Client: The target is L-rhamnose mutarotase from Burkholderia ambifaria: METIAFRMRLHPGKRDEYRRRHDAIWPELADALRAAGISDYWIFLDEDTHHLFAVLKRPIGHRIAQLAETDVMRRWWAYMADLMATGPDGRPVEKSLEPMFHLE

The starting antibody Fv is: VH: QVQLVQSGAEVKKPGASVKVSCKASGYTFTNLIINWVRQAPGQGLEWMGWINLNTGDTDYAQKVQGRVTMTADTSTSTAYMDLRSLRSDDTAVYYCARYIYFDDDSNGDVWGQGTTVTVSS VL: DIVMTQTPLSLSVTPGQPASISCKSSQSQNYVLRPDGLYWYLQKPGQPPQLLIYEVSKRASGVPDRFSGSGSGTDFTLKISRVEAEDVGIYYCMQIDNDTATFGQGTKVEIK

Backbone model:
């Protein structure tokens, strides 16, 4: 099990809608995330910068690369794109974060 | 199916401006992001920037920053690229393009036909 | 700024023989959820570029299976298992990151 973190960016003023959509996360998407090996998935918002900080756990042999190829993950990205900063291909921007400290 | 149709060829003098249009048709109501790419005669492809037609979000290549403005008219599904202070090395074919989305077998990768802009004295 | 370097810049191939084009990015994308945005295009004279491969290894619709893409990190490869006359043109790799797209300088493929 390793802990991985990355950040995304929310459009200003979209906090409540972002939360509402995740509170109603599609069951098919939740199943796909778990099937990829993802657990303890948290997303935190810094309202001052509009950054979203995601933290999750994944095992050795996780299937996250295959998750990105699924129809449900692609539909979710398309569904969420109006709330989030995206790149030239329309997917939400993503920047991986380096672990700096872990206390067991 | 999405089609991108561009405005016709332009001949300009140095120091002028050019505005190229790119009209999307057959488009579903998912967000549409249009990229602009140019190609000088005998040269490679050069990405210039992009615009989201739904939000108006843009970003520009460093080389053209300050001289380019990309806009959209959502009522006509048309993207515009305005390049100012033209120089002879801006002579190129200008393409608009929509890159393939993961969820979009029906829309795919789409390129406009190209717009030739010639800058000469 | 991302730099995409293609090698070779020119390639002359006997018909029916394989061809291989390398594309090296100055920066790895290292996405967690998002796949690498690495594309391959073929441009024939007087035409817009035509997509061959997206997301490193996925063939676009209608692209023959003699075209394959591979790679990870900063090193990517397009292979043509048997070059045909219709494959002549200029091949470009392109990397899309969070903010920008960057083309390689192109590889001209000719039949010998």
């Amino acid at each position: 099990m390793e802990t991985i973190a990355f950040r995304m960016r929310l459009h200003p003023g979209k906090r409540d809608e972002y939360r509402r959509r995740h509170d109603a996360i599609w069951p098919e998407l939740a199943d796909a995330l778990r099937a990829a090996g993802i657990s303890d998935y948290w997303i935190f918002l810094d309202e001052d910068t509009h950054h979203l900080f995601a933290v999750l756990k994944r095992p050795i042999g996780h299937r996250i690369a295959q998750l990105a190829e699924t129809d449900v993950m692609r539909r979710w990205w398309a569904y969420m794109a109006d709330l989030m900063a995206t790149g030239p291909d329309g997917r939400p921007v993503e920047k991986s974060l380096e672990p700096m400290f872990h206390l067991e | 199916q999405v089609q991108l149709v561009q405005s016709g060829a332009e001949v300009k003098k140095p120091g002028a401006s050019v505005k190229v249009s790119c009209k999307a048709s057959g488009y579903t109501f998912t967000n549409l992001i249009i990229n602009w790419v140019r190609q000088a005669p005998g040269q490679g492809l050069e990405w210039m920037g992009w615009i989201n037609l739904n939000t108006g979000d843009t970003d520009y290549a460093q080389k053209v920053q300050g001289r380019v403005t990309m806009t959209a008219d959502t009522s006509t599904s048309t993207a515009y690229m305005d390049l100012r202070s033209l120089r002879s090395d801006d002579t190129a074919v200008y393409y608009c393009a929509r890159y393939i989305y993961f969820d979009d077998d029906s829309n795919g990768d789409v390129w406009g036909q190209g717009t030739t802009v010639t800058v000469s004295s | 700024d991302i730099v995409m370097t293609q090698t070779p810049l020119s390639l002359s191939v006997t018909p029916g023989q394989p061809a291989s084009i390398s594309c090296k990015s100055s920066q790895s994308q290292n996405y967690v959820l998002r796949p690498d945005g690495l594309y391959w295009y073929l441009q024939k004279p007087g035409q817009p570029p035509q997509l061959l491969i997206y997301e490193v290894s996925k063939r676009a619709s209608g692209v023959p299976d003699r075209f394959s893409g591979s790679g990870s990190g900063t090193d990517f490869t397009l292979k043509i298992s048997r070059v045909e006359a219709e494959d002549v043109g200029i091949y470009y790799c392109m990397q899309i990151d969070n903010d920008t797209a960057t083309f390689g300088q192109g590889t001209k493929v000719e039949i010998k």

Consultant: Every structure and outcome here is a computed prediction, with no binding measurements behind it.

Client: Numbering each chain sequentially, what do VH T55S and VL L33F do?

Consultant: Predicted binding is about the same, so neither is kept. VH residue 55 makes no steady contact either way. VL Phe33 reaches beyond target Phe6 into a hydrophobic pocket including Ile38, Tyr41 and Ile64, but VL Pro35 loses packing and VL Arg34 loses a salt bridge, perhaps offsetting that gain.

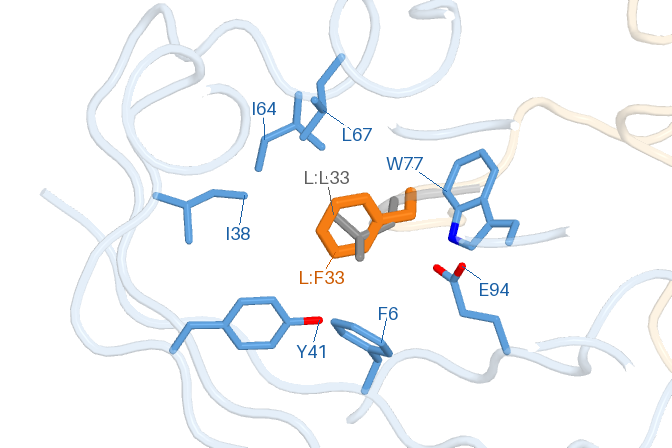
VL L33F, old side chain gray and new orange, with target residues including Phe6, Tyr41 and Ile64 in blue. Only one of the repeated predictions is pictured each time, with dashes for its possible hydrogen bonds; the text counts only contacts that most of the models share.

Client: What about VH I33V, F102V and D103S?

Consultant: This is expected to be a stronger binder and becomes the best design so far. VH Val33 packs against target Gly90 as well as Pro88. VH Val102 trades target Arg74, Trp77 and Arg91 for Ala78, and VH Ser103 only grazes Arg74. Smaller side chains may let the loops settle differently, since VH Asn31 now reaches target Ala81 and Gly90.

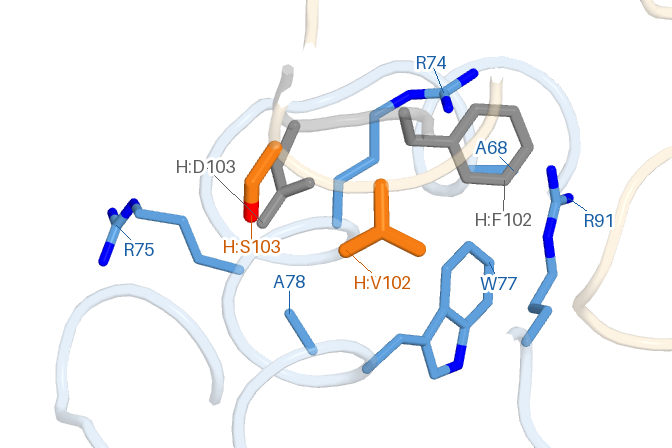
VH F102V and D103S near target Arg74, Trp77 and Ala78.

Client: And VH V33L with VL N98L?

Consultant: Predicted binding is far weaker, and both are dropped. VH Val33 fits against target Pro88 and Gly90, while VL Asn98 hydrogen-bonds to the target's Glu94 backbone. Both leucines merely brush the surface; one may be too bulky, and the other lacks the amide that makes that bond.

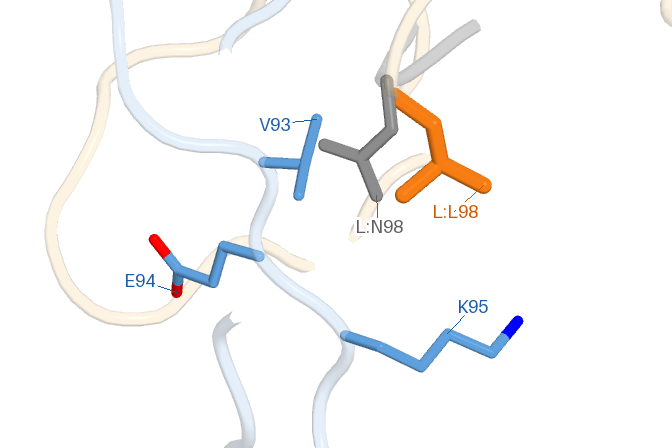
VL N98L beside target Val93, Glu94 and Lys95.

Client: How does VH D57Q fare with VL R34Y and E55W?

Consultant: Predicted binding hardly moves, so none carries forward. VH Gln57 gains a hydrogen bond to the target's Thr86 backbone. The VL aromatics retain packing but surrender salt bridges to target Asp89, Arg74 and Arg91, so gains and losses may cancel.

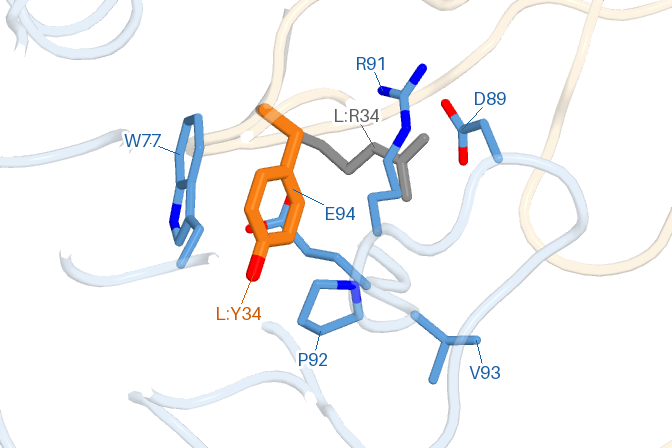
VL R34Y among target Trp77, Asp89 and Arg91.

Client: What follows from VH Y99F and Y101G with VL R34L?

Consultant: Predicted binding is stronger, and all three are kept. VH Phe99 now rests against target Pro88 and Asp89, while VH Gly101 gives up tyrosine's broad packing. VL Leu34 still contacts target Trp77, losing the Asp89 salt bridge but also removing a positive charge beside target Arg91. That relief may help, as may a new hydrogen bond from VL Tyr39 to target Asp89.

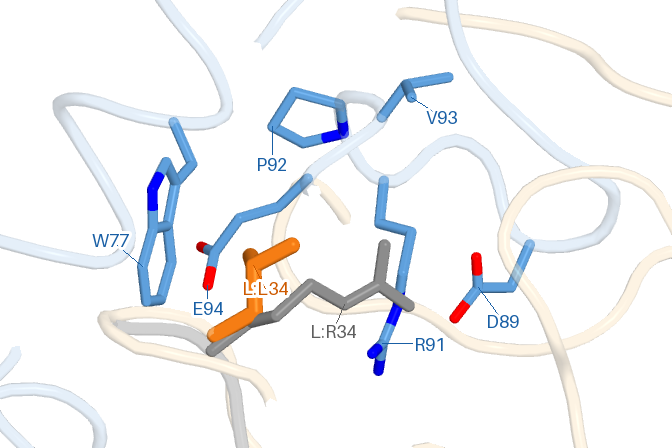
VL R34L with target Trp77, Arg91 and Pro92.

Client: Suppose VL L33F comes with VL L34R?

Consultant: The pair is expected to give a weaker binder and is set aside. VL Phe33 enters the pocket again, and VL Arg34 regains target Asp89 but sits near the like-charged Arg91. VH Phe99 also loses its packing, another possible cost.

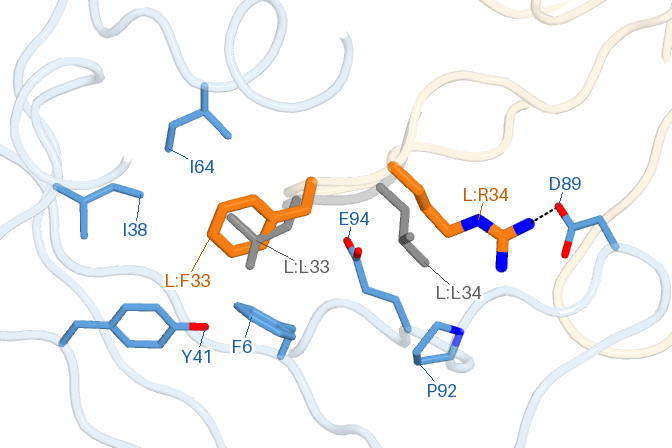
VL L33F and L34R near target Phe6, Tyr41 and Asp89.

Client: What about VL G37S and K58N?

Consultant: Predicted binding weakens, so neither stays. VL Ser37 adds a hydrogen bond to target Arg91, but VL Asn58 forfeits lysine's salt bridge to target Glu69. That loss may outweigh removing a like charge near target Arg74.

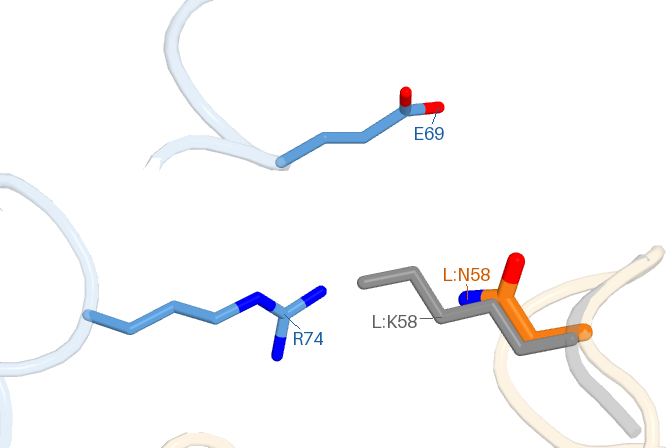
VL K58N beside target Glu69 and Arg74.

Client: And VH N35Y and W50H with VL L34R?

Consultant: A weaker binder is expected, and the set is dropped. VH Tyr35 loses asparagine's hydrogen bond to the target's Pro88 backbone, and VH His50 loses tryptophan's contact with target Gly87 and Pro88. VL Arg34 adds polar contacts, apparently too little to compensate, while VH Phe99 again loses its packing.

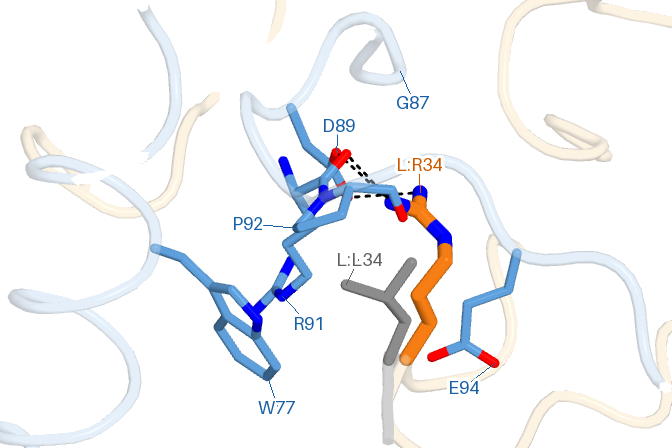
VL L34R with target Asp89, Arg91 and Pro92.

Client: What happens with VH N31F and VL P35E?

Consultant: Predicted binding is much weaker; both are discarded. VH Phe31 adds target Asp82 to its Ala81 contact. VL Glu35 loses proline's packing against target Trp77 and brings a negative charge near target Glu69. Repulsion and a less rigid loop are plausible causes, though neither change is isolated.

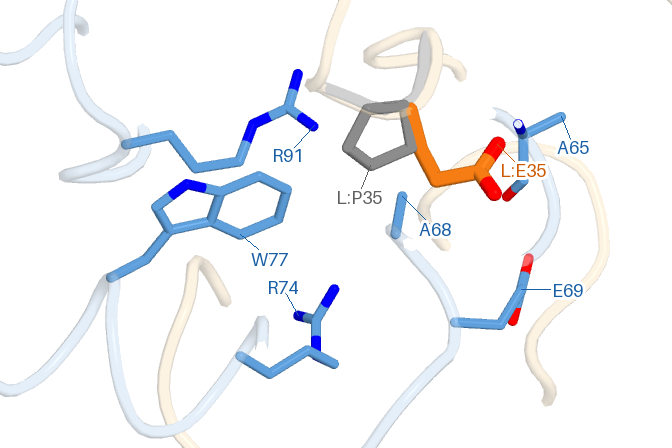
VL P35E near target Ala68, Glu69 and Trp77.

Client: How about VH N31Y and S103W with VL N98I?

Consultant: That design is expected to be a weaker binder and is not kept. Both VH aromatics add packing and hydrogen bonds to the target backbone. VL Ile98, however, exchanges target Val93 and the Glu94 hydrogen bond for contact with Lys95, which again suggests that the asparagine matters.

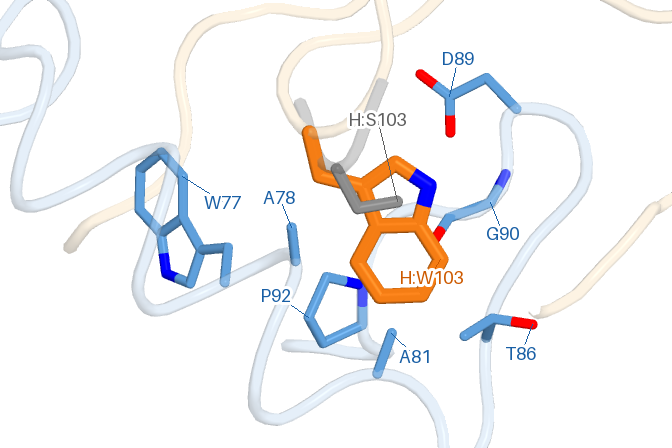
VH S103W among target Trp77, Ala81 and Gly90.

Client: What does the trial of VL I96V and T100S give?

Consultant: Stronger predicted binding, making it the best design so far. Each side chain loses a methyl group, yet VL Val96 still lies against target Pro88 and Asp89, and VL Ser100 still skims Pro88. The contacts don't explain the gain.

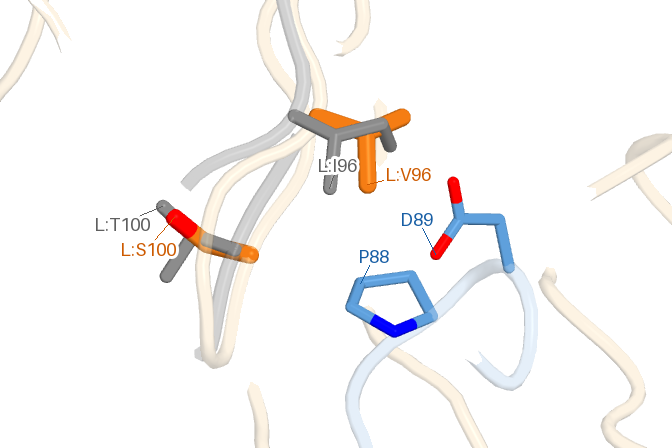
VL I96V and T100S beside target Pro88 and Asp89.

Client: And VH N52R with VL V32L?

Consultant: Predicted binding is weaker, so both are left out. VH Arg52 turns a glancing contact into hydrogen bonds with target His11, Thr86 and nearby backbone. VL Leu32 keeps target Ile4 and Phe6 and adds Ser96. These added contacts leave the decline unexplained.

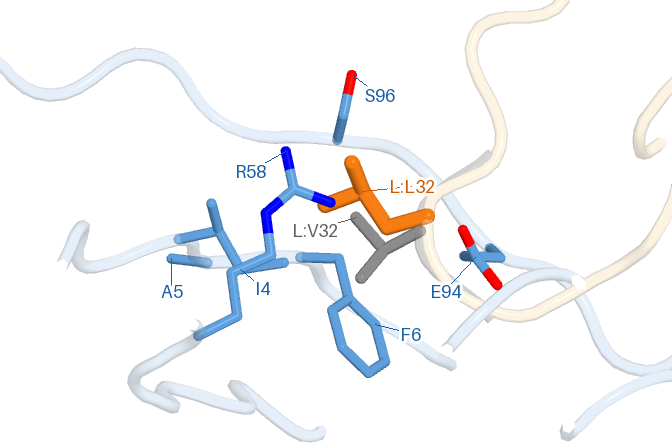
VL V32L near target Ile4, Phe6 and Ser96.

Client: What of VH T55S and I100K with VL D99E?

Consultant: Predicted binding is essentially unchanged, and none is adopted. VH Ser55 loosens threonine's contact with target His11. The other two positions remain at the fringe, by target Asp89 and Pro88, which may explain their tolerance.

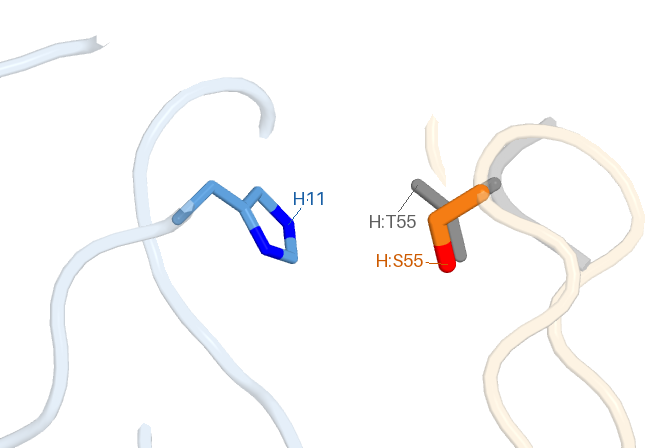
VH T55S beside target His11.

Client: How do VH V102P and VL N30K fare?

Consultant: They are expected to make a weaker binder and are dropped. VH Pro102 meets target Trp77 and Arg91 as valine does, and VL residue 30 only grazes target Ser96 either way. The contacts offer no clear cause, though proline might constrain its loop unfavorably.

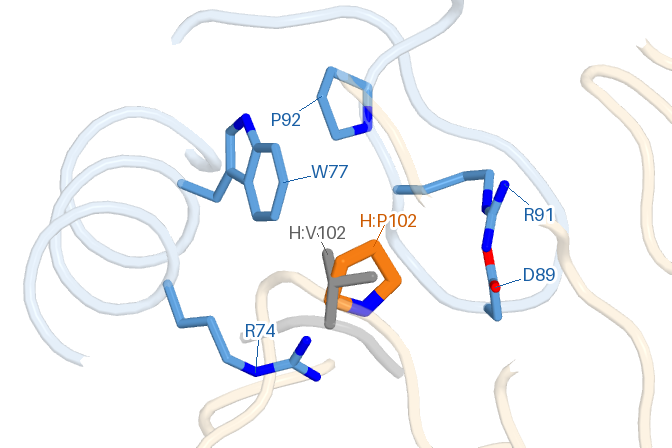
VH V102P with target Arg74, Trp77 and Arg91.

Client: And VH F99Y with VL D36P?

Consultant: Predicted binding stays level, so the best design so far stands. Either ring at VH 99 lies against target Asp89, suggesting that the hydroxyl matters little here. VL residue 36 scarcely reaches target Arg91 before or after.

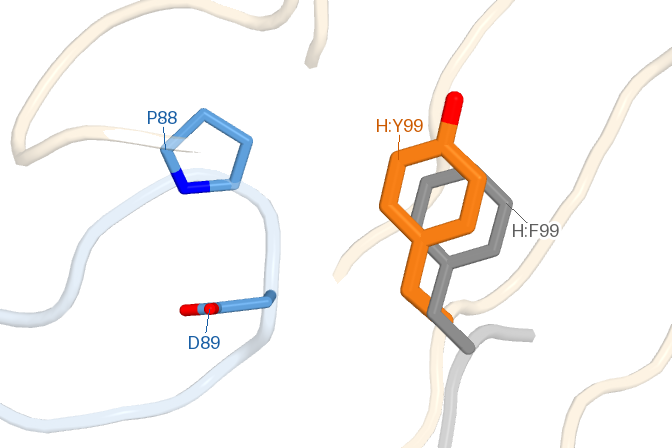
VH F99Y beside target Pro88 and Asp89.

Client: What about VH G101S with VL L33F?

Consultant: Predicted binding is slightly stronger, and both carry forward. VH Ser101 hydrogen-bonds to the backbone of target Asp89, which glycine hardly contacts. VL Phe33 extends from target Phe6 into the pocket while keeping its backbone bond to target Glu94. The ring suits those hydrophobic walls, but its earlier combinations bring no gain, so any benefit may depend on its neighbors.

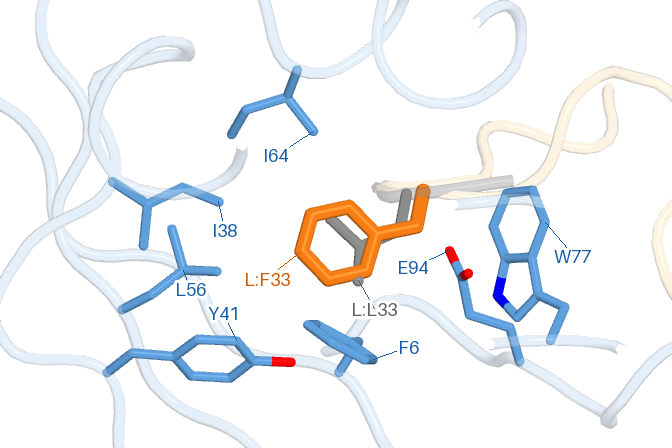
VL L33F among target Phe6, Ile38, Tyr41, Leu56 and Ile64.

Client: And VH S103Y with VL S100T?

Consultant: A weaker binder is expected, so neither is kept. VH Tyr103 retains serine's hydrogen bond to target Gly90 and spreads onto Ala78, Ala81 and Arg91, while VL Thr100 stays marginal. VL Leu34 loses contact with target Pro92, so the added bulk may disturb the fit nearby.

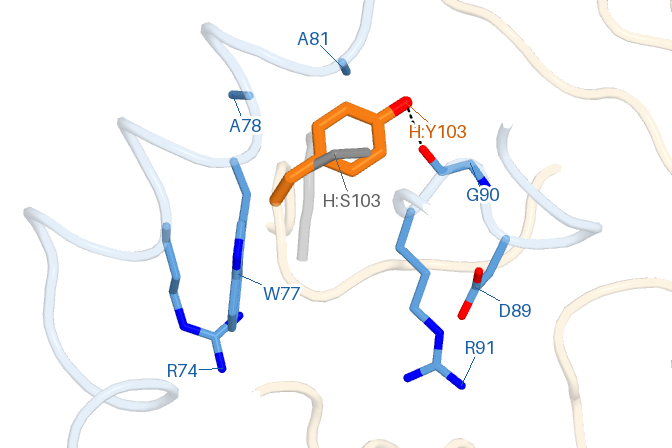
VH S103Y near target Trp77, Ala81 and Gly90.

Client: Which design is best overall?

Consultant: It carries VH I33V, Y99F, Y101S, F102V and D103S, with VL L33F, R34L, I96V and T100S. Its interface is confidently modelled, and it is expected to be a far stronger binder than the start: VH: QVQLVQSGAEVKKPGASVKVSCKASGYTFTNLVINWVRQAPGQGLEWMGWINLNTGDTDYAQKVQGRVTMTADTSTSTAYMDLRSLRSDDTAVYYCARFISVSDDSNGDVWGQGTTVTVSS VL: DIVMTQTPLSLSVTPGQPASISCKSSQSQNYVFLPDGLYWYLQKPGQPPQLLIYEVSKRASGVPDRFSGSGSGTDFTLKISRVEAEDVGIYYCMQVDNDSATFGQGTKVEIK

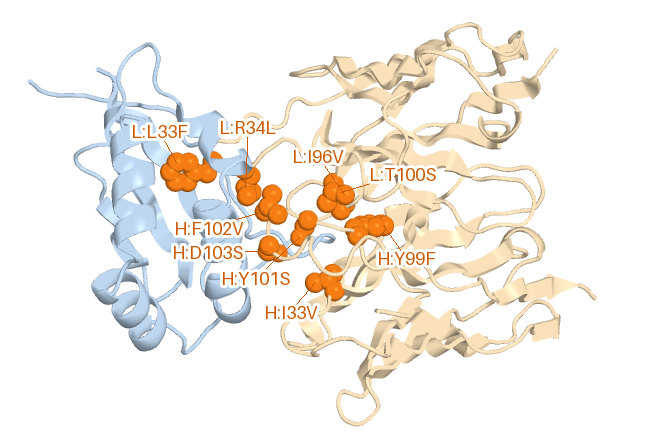
The final complex, target pale blue and binder pale orange, with side chains that differ from the start as orange spheres.

Client: What does this target want from a binder?

Consultant: The predictions favor hydrophobic side chains along VL 32 to 34, whose backbone bonds to target Glu94: valine against target Ile4 and Phe6, leucine or phenylalanine at the pocket, then leucine by target Trp77 and Arg91. VL Pro35 and the amide of VL Asn98 appear worth preserving.

Around target Pro88 and Asp89, they favor VH Asn35 for hydrogen bonding, aromatic rings at VH 50 and 99, and compact valines at VH 33 and VL 96. Small residues suit VH 101 to 103, while VL Glu55 and VH Asp105 pair with target Arg74.

Because the changes come in groups, the cautions are inferences: avoid arginine back at VL 34, glutamate at VL 35, hydrophobic replacements at VL 98 and large aromatics at VH 103. Extra contacts alone do not ensure stronger predicted binding.